Biochemist: The target is an FeS cluster biogenesis domain-containing protein from Paenibacillus: MKLSVDKHAAELYIREMGLAAGDALRIFVRLGGCGSVQPGLSLGIMKEVPRDPGIEQVVEGVRFYMEKDNLWYLDNRDLYVRYDGSEDDVYFDVQ

The starting nanobody, numbered sequentially along its chain, is: EVQLVESGGGLVQPGGSLRLSCAASGGISDDLTLGWFRQAPGKEREFVAAIRLSDGTTAYADSVKGRFTISADNSKNTAYLQMNSLKPEDTAVYYCAKMPERRPYDWGQGTLVTVSS

Structural biologist: Every structure and binding effect here is computed, not measured.

Biochemist: In the nanobody, CDR2's R52 hydrogen-bonds to the backbone of target L31, and CDR3's P104 rests against target R51. True or false: R52T/P104I would favor binding.

Structural biologist: False; predicted binding falls sharply. No reliable complex emerges, and either change could be responsible. The starting design remains our template.

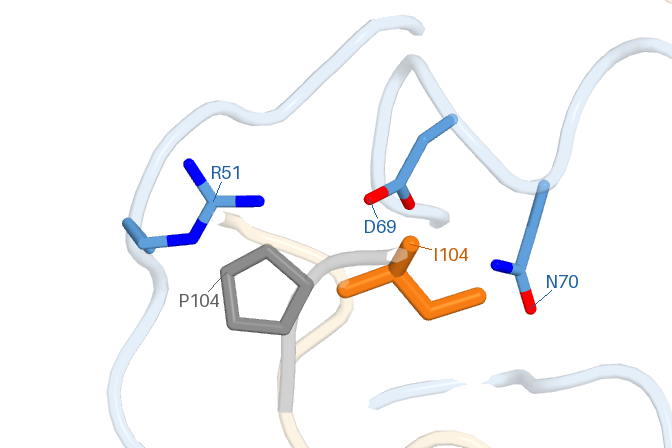
P104I near target R51, D69 and N70, with the old side chain gray, the new one orange and target residues blue. Only one of the repeated predictions is pictured each time, with dashes for its possible hydrogen bonds; a bond that most other predictions lack is treated as absent in the text.

Biochemist: A59 in CDR2 sits against target G40 and L41. How would A59I change the interaction?

Structural biologist: It is predicted to weaken it. Isoleucine keeps only target L41, and binder F47 and T57 lose packing despite gains elsewhere. The branched side chain probably crowds this patch.

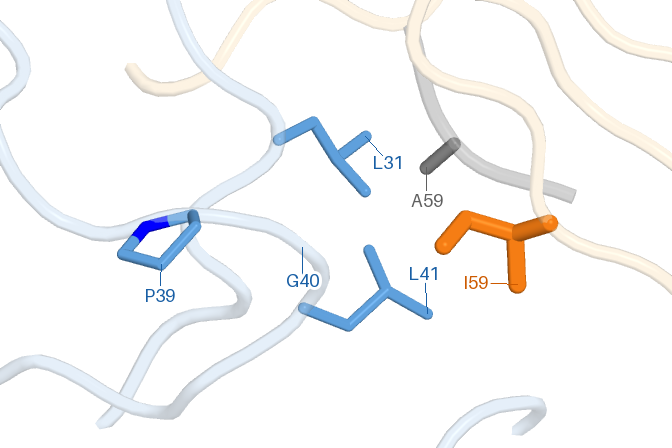
A59I beside target G40 and L41.

Biochemist: R102 in CDR3 lies against target M46, and makes a backbone hydrogen bond with target R51. Can I order R102E without losing binding?

Structural biologist: No, predicted binding drops. Glutamate only grazes target M46 and E48, and binder M99 and Y105 lose contacts with target W72. Repulsion from target E48 may unsettle the loop.

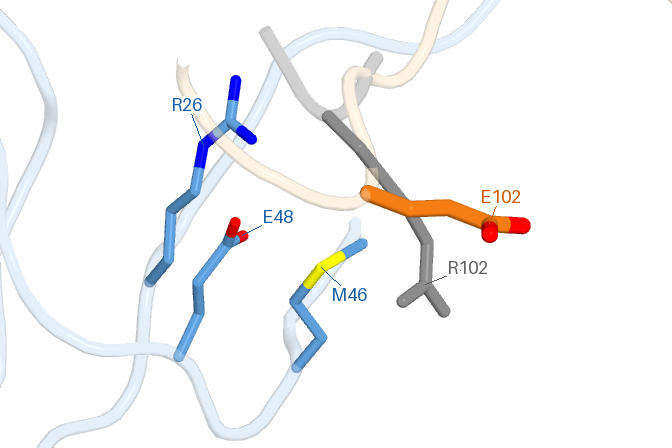
R102E near target R26, M46 and E48.

Biochemist: A50 in CDR2 brushes target L31, whose backbone R52 bonds to. Does A50D/R52W hold on as well?

Structural biologist: No, far less well in the prediction, with no dependable arrangement. Burying a charge beside leucine could be costly, as could tryptophan's bulk.

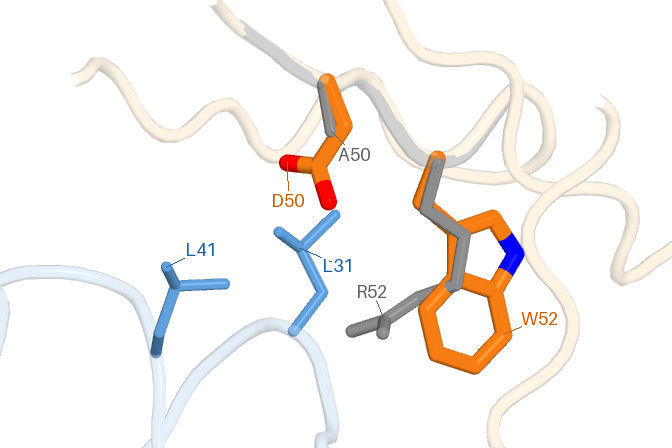
A50D/R52W laid onto the template's pose, near target L31 and L41.

Biochemist: R102 contacts target M46 and R51, while CDR3's Y105 packs against target D69 and hydrogen-bonds with both it and target W72. True or false: R102K/Y105Q would favor binding.

Structural biologist: False; computed binding is much worse, and the nanobody's placement becomes uncertain. Lysine preserves the charge, so I suspect the missing aromatic ring, though this pair cannot establish that.

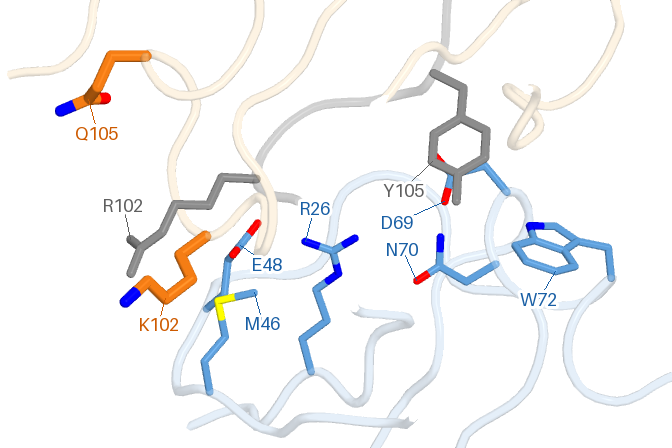
R102K/Y105Q near target M46, E48, D69 and W72.

Biochemist: What would A50R alone do, replacing that light touch on target L31?

Structural biologist: It is expected to weaken binding greatly. No convincing complex forms, probably because a long, charged side chain cannot fit there.

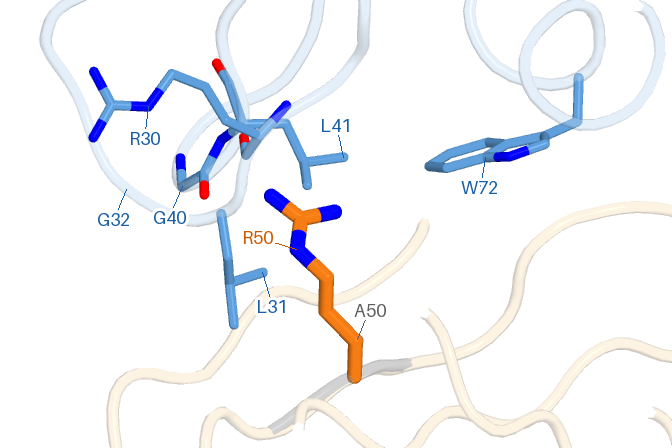
A50R laid onto the template's pose, near target L31, L41 and W72.

Biochemist: R52 bonds to target L31, and CDR3's R103 skims target R51. Is R52T/R103F safe to order?

Structural biologist: No, predicted binding drops steeply, leaving no trustworthy pose. Both candidates with threonine at 52 fare badly, but each carries another change.

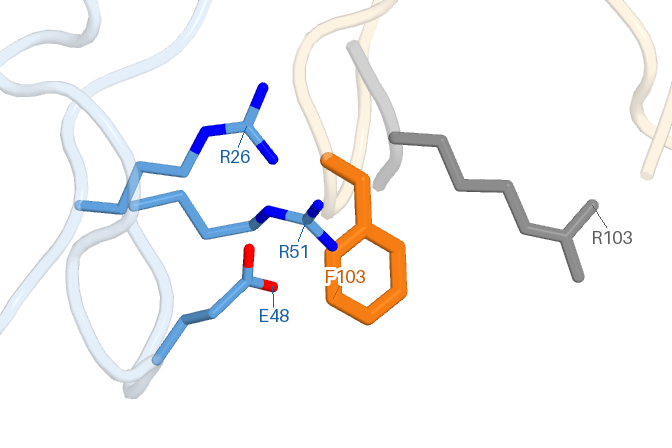
R103F near target R26, E48 and R51.

Biochemist: T58 in CDR2 just reaches target G40. Does R52Y/T58S, which also replaces the arginine bonded to target L31, hold on as well?

Structural biologist: No, it is predicted to hold less well. The pose is too uncertain for contacts to explain why.

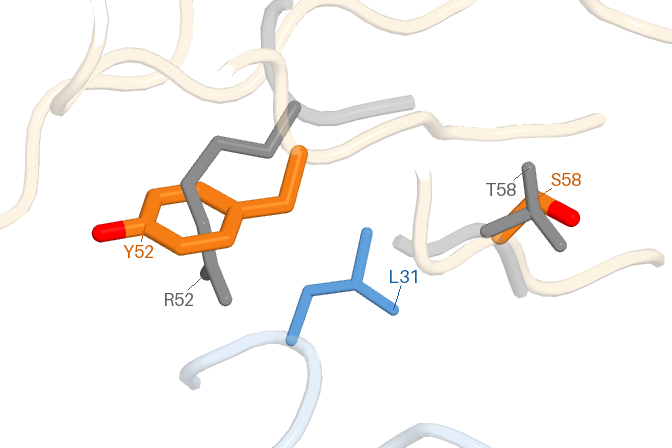
R52Y/T58S near target L31.

Biochemist: T58 and R103 make only glancing contact, with target G40 and R51 respectively. True or false: T58I/R103G would favor binding.

Structural biologist: True, as modelled, and it becomes the template. I58 additionally brushes target L31, and G103 target D69, which explains little. Removing a positive charge near target R51 might help, but so might isoleucine.

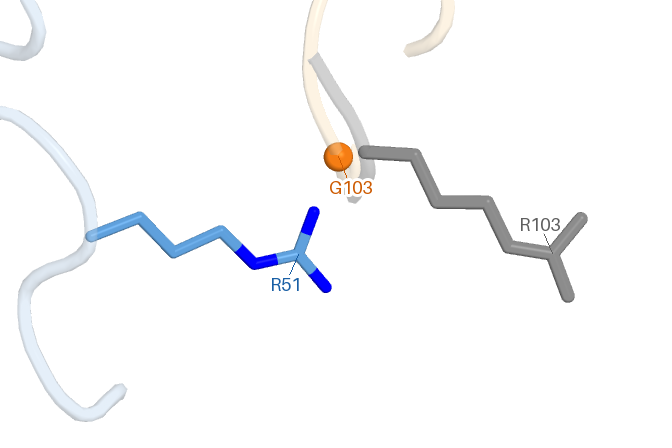
R103G near target R51.

Biochemist: T57 in CDR2 leans on target L31, and Y105 engages target D69 and W72. How would T57H/Y105N affect things?

Structural biologist: Predicted binding weakens greatly. H57 packs against target L31 and G32, but N105 finds no lasting partner, and binder M99 loses target W72. The tyrosine may help position CDR3.

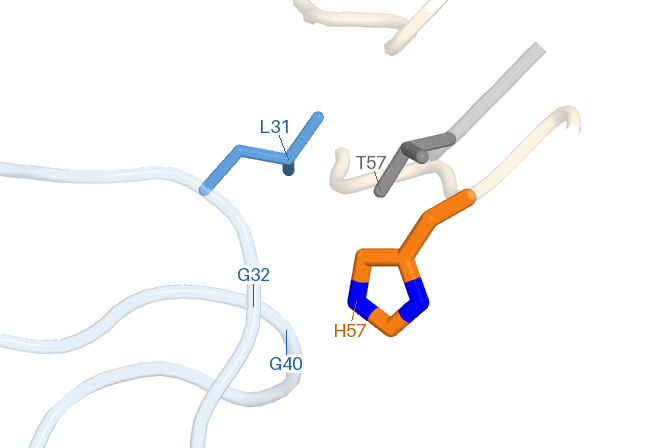
T57H beside target L31 and G32.

Biochemist: G103 grazes target R51 and D69. Can I order G103E/Y105N, again replacing the tyrosine bonded to target D69 and W72?

Structural biologist: No, expect a large loss. E103 only skims target R51, N105 is disengaged, and binder M99 again leaves target W72. That repetition points toward the shared change.

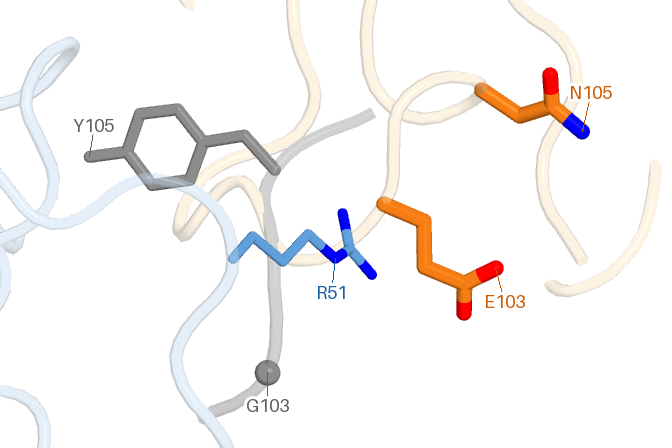
G103E/Y105N near target R51, with the old binder laid onto the new pose.

Biochemist: Returning to A50, at the edge of target L31, does A50S hold on as well?

Structural biologist: No, far less well by prediction. Serine lightly touches target L31 and L41, so contacts hardly explain the drop. Perhaps this hydrophobic spot rejects even a hydroxyl, consistent with the aspartate and arginine results.

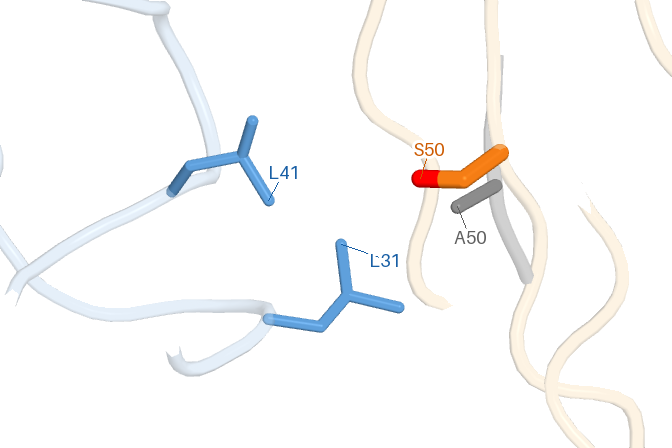
A50S beside target L31 and L41.

Biochemist: True or false: Y105R alone, at the contact with target D69 and W72, would favor binding.

Structural biologist: False; predicted binding suffers badly. Arginine makes no stable contact despite the target's aspartate, the nanobody shifts, and binder M99, E101 and R102 lose packing. This isolates position 105, where tyrosine seems to anchor the loop.

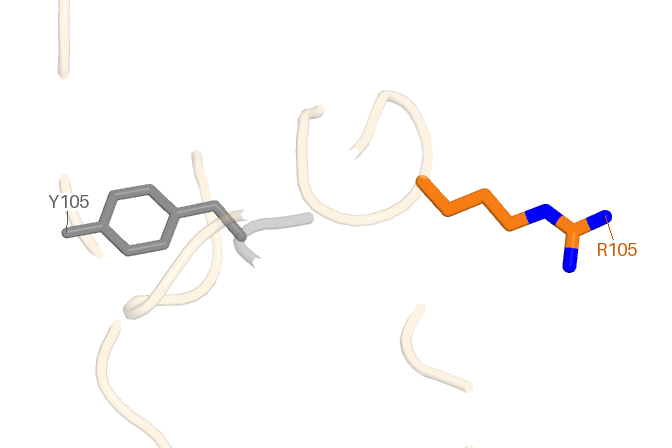
Y105R, with the old binder laid onto the new pose and no target residue close enough to draw.

Biochemist: I51 in CDR2 brushes target L31, and Y105 holds target D69 and W72. What would I51T/Y105H do?

Structural biologist: It should weaken binding, according to the prediction. T51 keeps its light contact, but H105 only grazes target R51, and binder E101 bonds to target W72 instead. A smaller ring apparently cannot replace tyrosine.

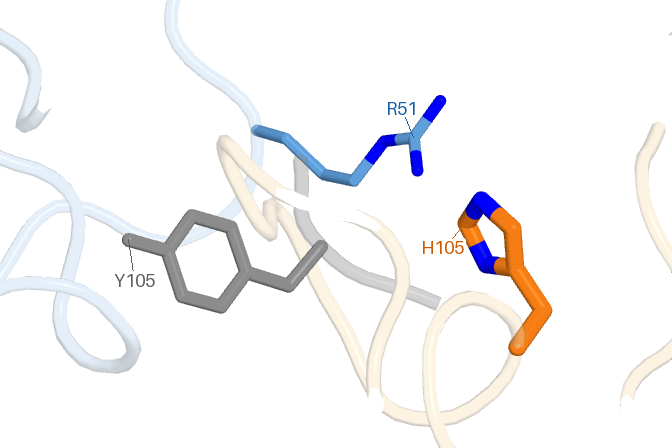
Y105H near target R51, with the old binder laid onto the new pose.

Biochemist: R52 bonds to target L31. CDR3's E101 makes a backbone hydrogen bond with target R26 and packs against target F28 and R30. Can I order R52S/E101N without worry?

Structural biologist: Yes, predicted binding holds about steady, though the template stays. S52 loses the hydrogen bond, while N101 keeps target R26 and F28, plausibly because a backbone bond tolerates different side chains. Arginine at 52 is dispensable, at least in this pairing.

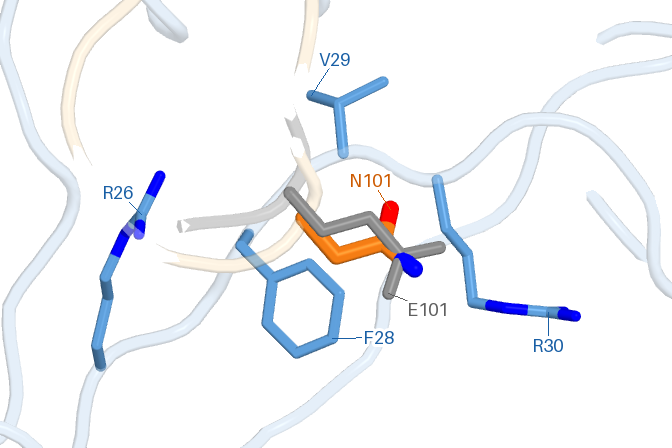
E101N near target R26, F28 and R30.

Biochemist: Does R52H/Y105L hold on as well, with the residues bonded to target L31, D69 and W72 replaced?

Structural biologist: No, computed binding is far poorer, without a credible pose. Leucine lacks tyrosine's ring and hydroxyl, though histidine may also contribute.

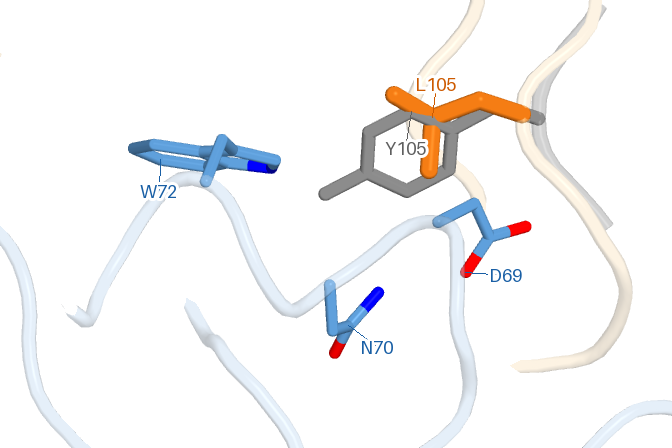
Y105L laid onto the template's pose, near target D69, N70 and W72.

Biochemist: T33 in CDR1 skims target L31. R102 rests on target M46 and, in this template, forms a salt bridge with target E48. True or false: T33V/R102G would favor binding.

Structural biologist: True, by prediction, and this is the new template. V33 and binder A50 now pack against target L31. G102 makes little contact, but binder G103 gains backbone hydrogen bonds with target R26 and E48. Valine may suit the leucine, and glycine may let the loop settle; their contributions are inseparable here.

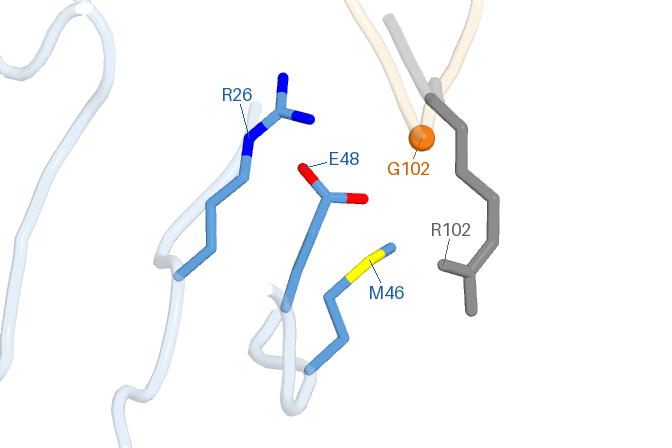
R102G near target R26, M46 and E48.

Biochemist: P100 in CDR3 has no consistent partner, and G102 brushes target R26, M46 and E48. How would P100D/G102R change the interaction?

Structural biologist: It is predicted to weaken it greatly. D100 grazes target V29. R102 regains its salt bridge but approaches the positive target R26 and R51, while binder G103 and Y105 lose bonds to target E48 and W72. Repulsion or losing proline's rigidity could be responsible.

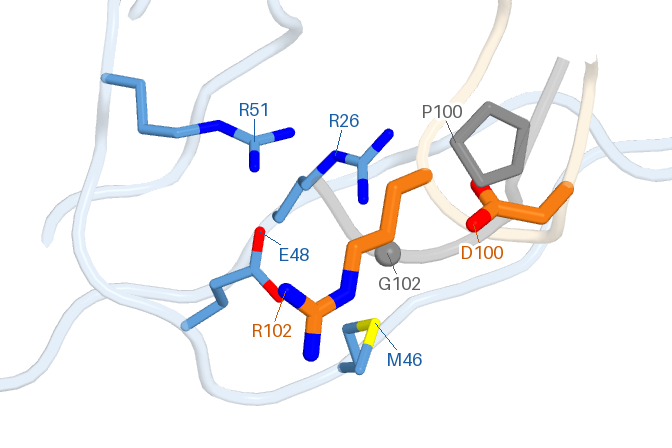
P100D/G102R near target R26, E48 and R51.

Biochemist: P104 rests against target R51. Can I order P104Q without losing binding?

Structural biologist: Yes, predicted binding improves, so we keep it. Glutamine preserves that packing and adds a hydrogen bond to target E67, the likely source of the gain, which neither proline's nor isoleucine's side chain can offer.

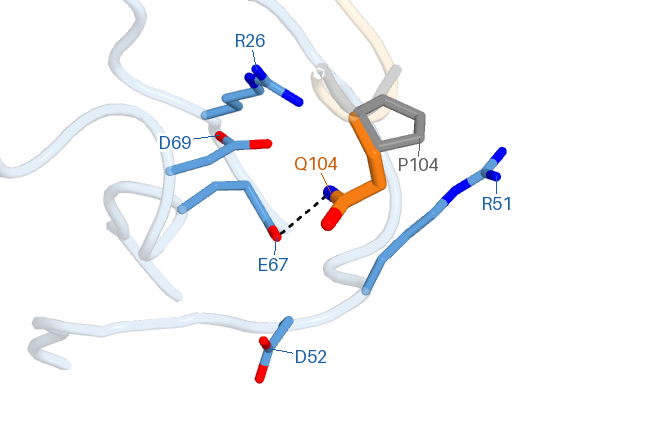
P104Q near target R51 and E67.

Biochemist: Which design comes out best overall?

Structural biologist: The one carrying T33V/T58I/R102G/R103G/P104Q, with a confidently modelled interface and predicted binding far better than the start: EVQLVESGGGLVQPGGSLRLSCAASGGISDDLVLGWFRQAPGKEREFVAAIRLSDGTIAYADSVKGRFTISADNSKNTAYLQMNSLKPEDTAVYYCAKMPEGGQYDWGQGTLVTVSS

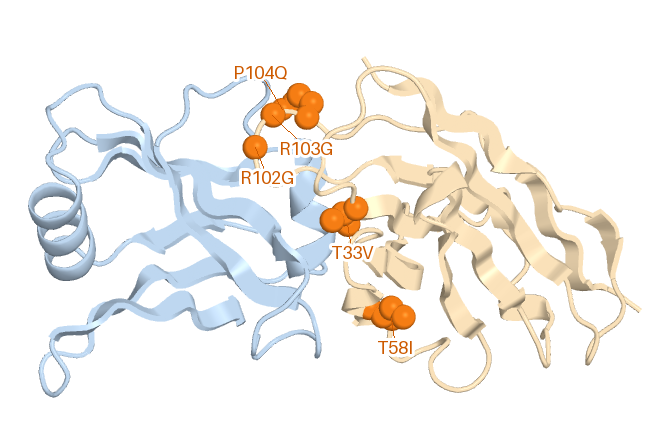
The final complex, with the target pale blue, the binder pale orange and the changed side chains as orange spheres.

Biochemist: What does this target want from a binder?

Structural biologist: The predictions favor compact, nonpolar side chains around target L31, G40 and L41: binder V33, A50 and A59, supported by T57 and R52. Framework F37 and F47, with CDR3's M99, cover target W72. Binder Y105 bridges target D69 and W72, and every candidate replacing it fares worse.

Elsewhere in CDR3, they favor E101 against target R26, F28 and R30, a hydrogen-bond donor at 104 for target E67, and glycines at 102 and 103, though each glycine arrives alongside another change. They argue against polarity or charge at 50, added bulk at 59, glutamate at 102 and giving up the tyrosine at 105.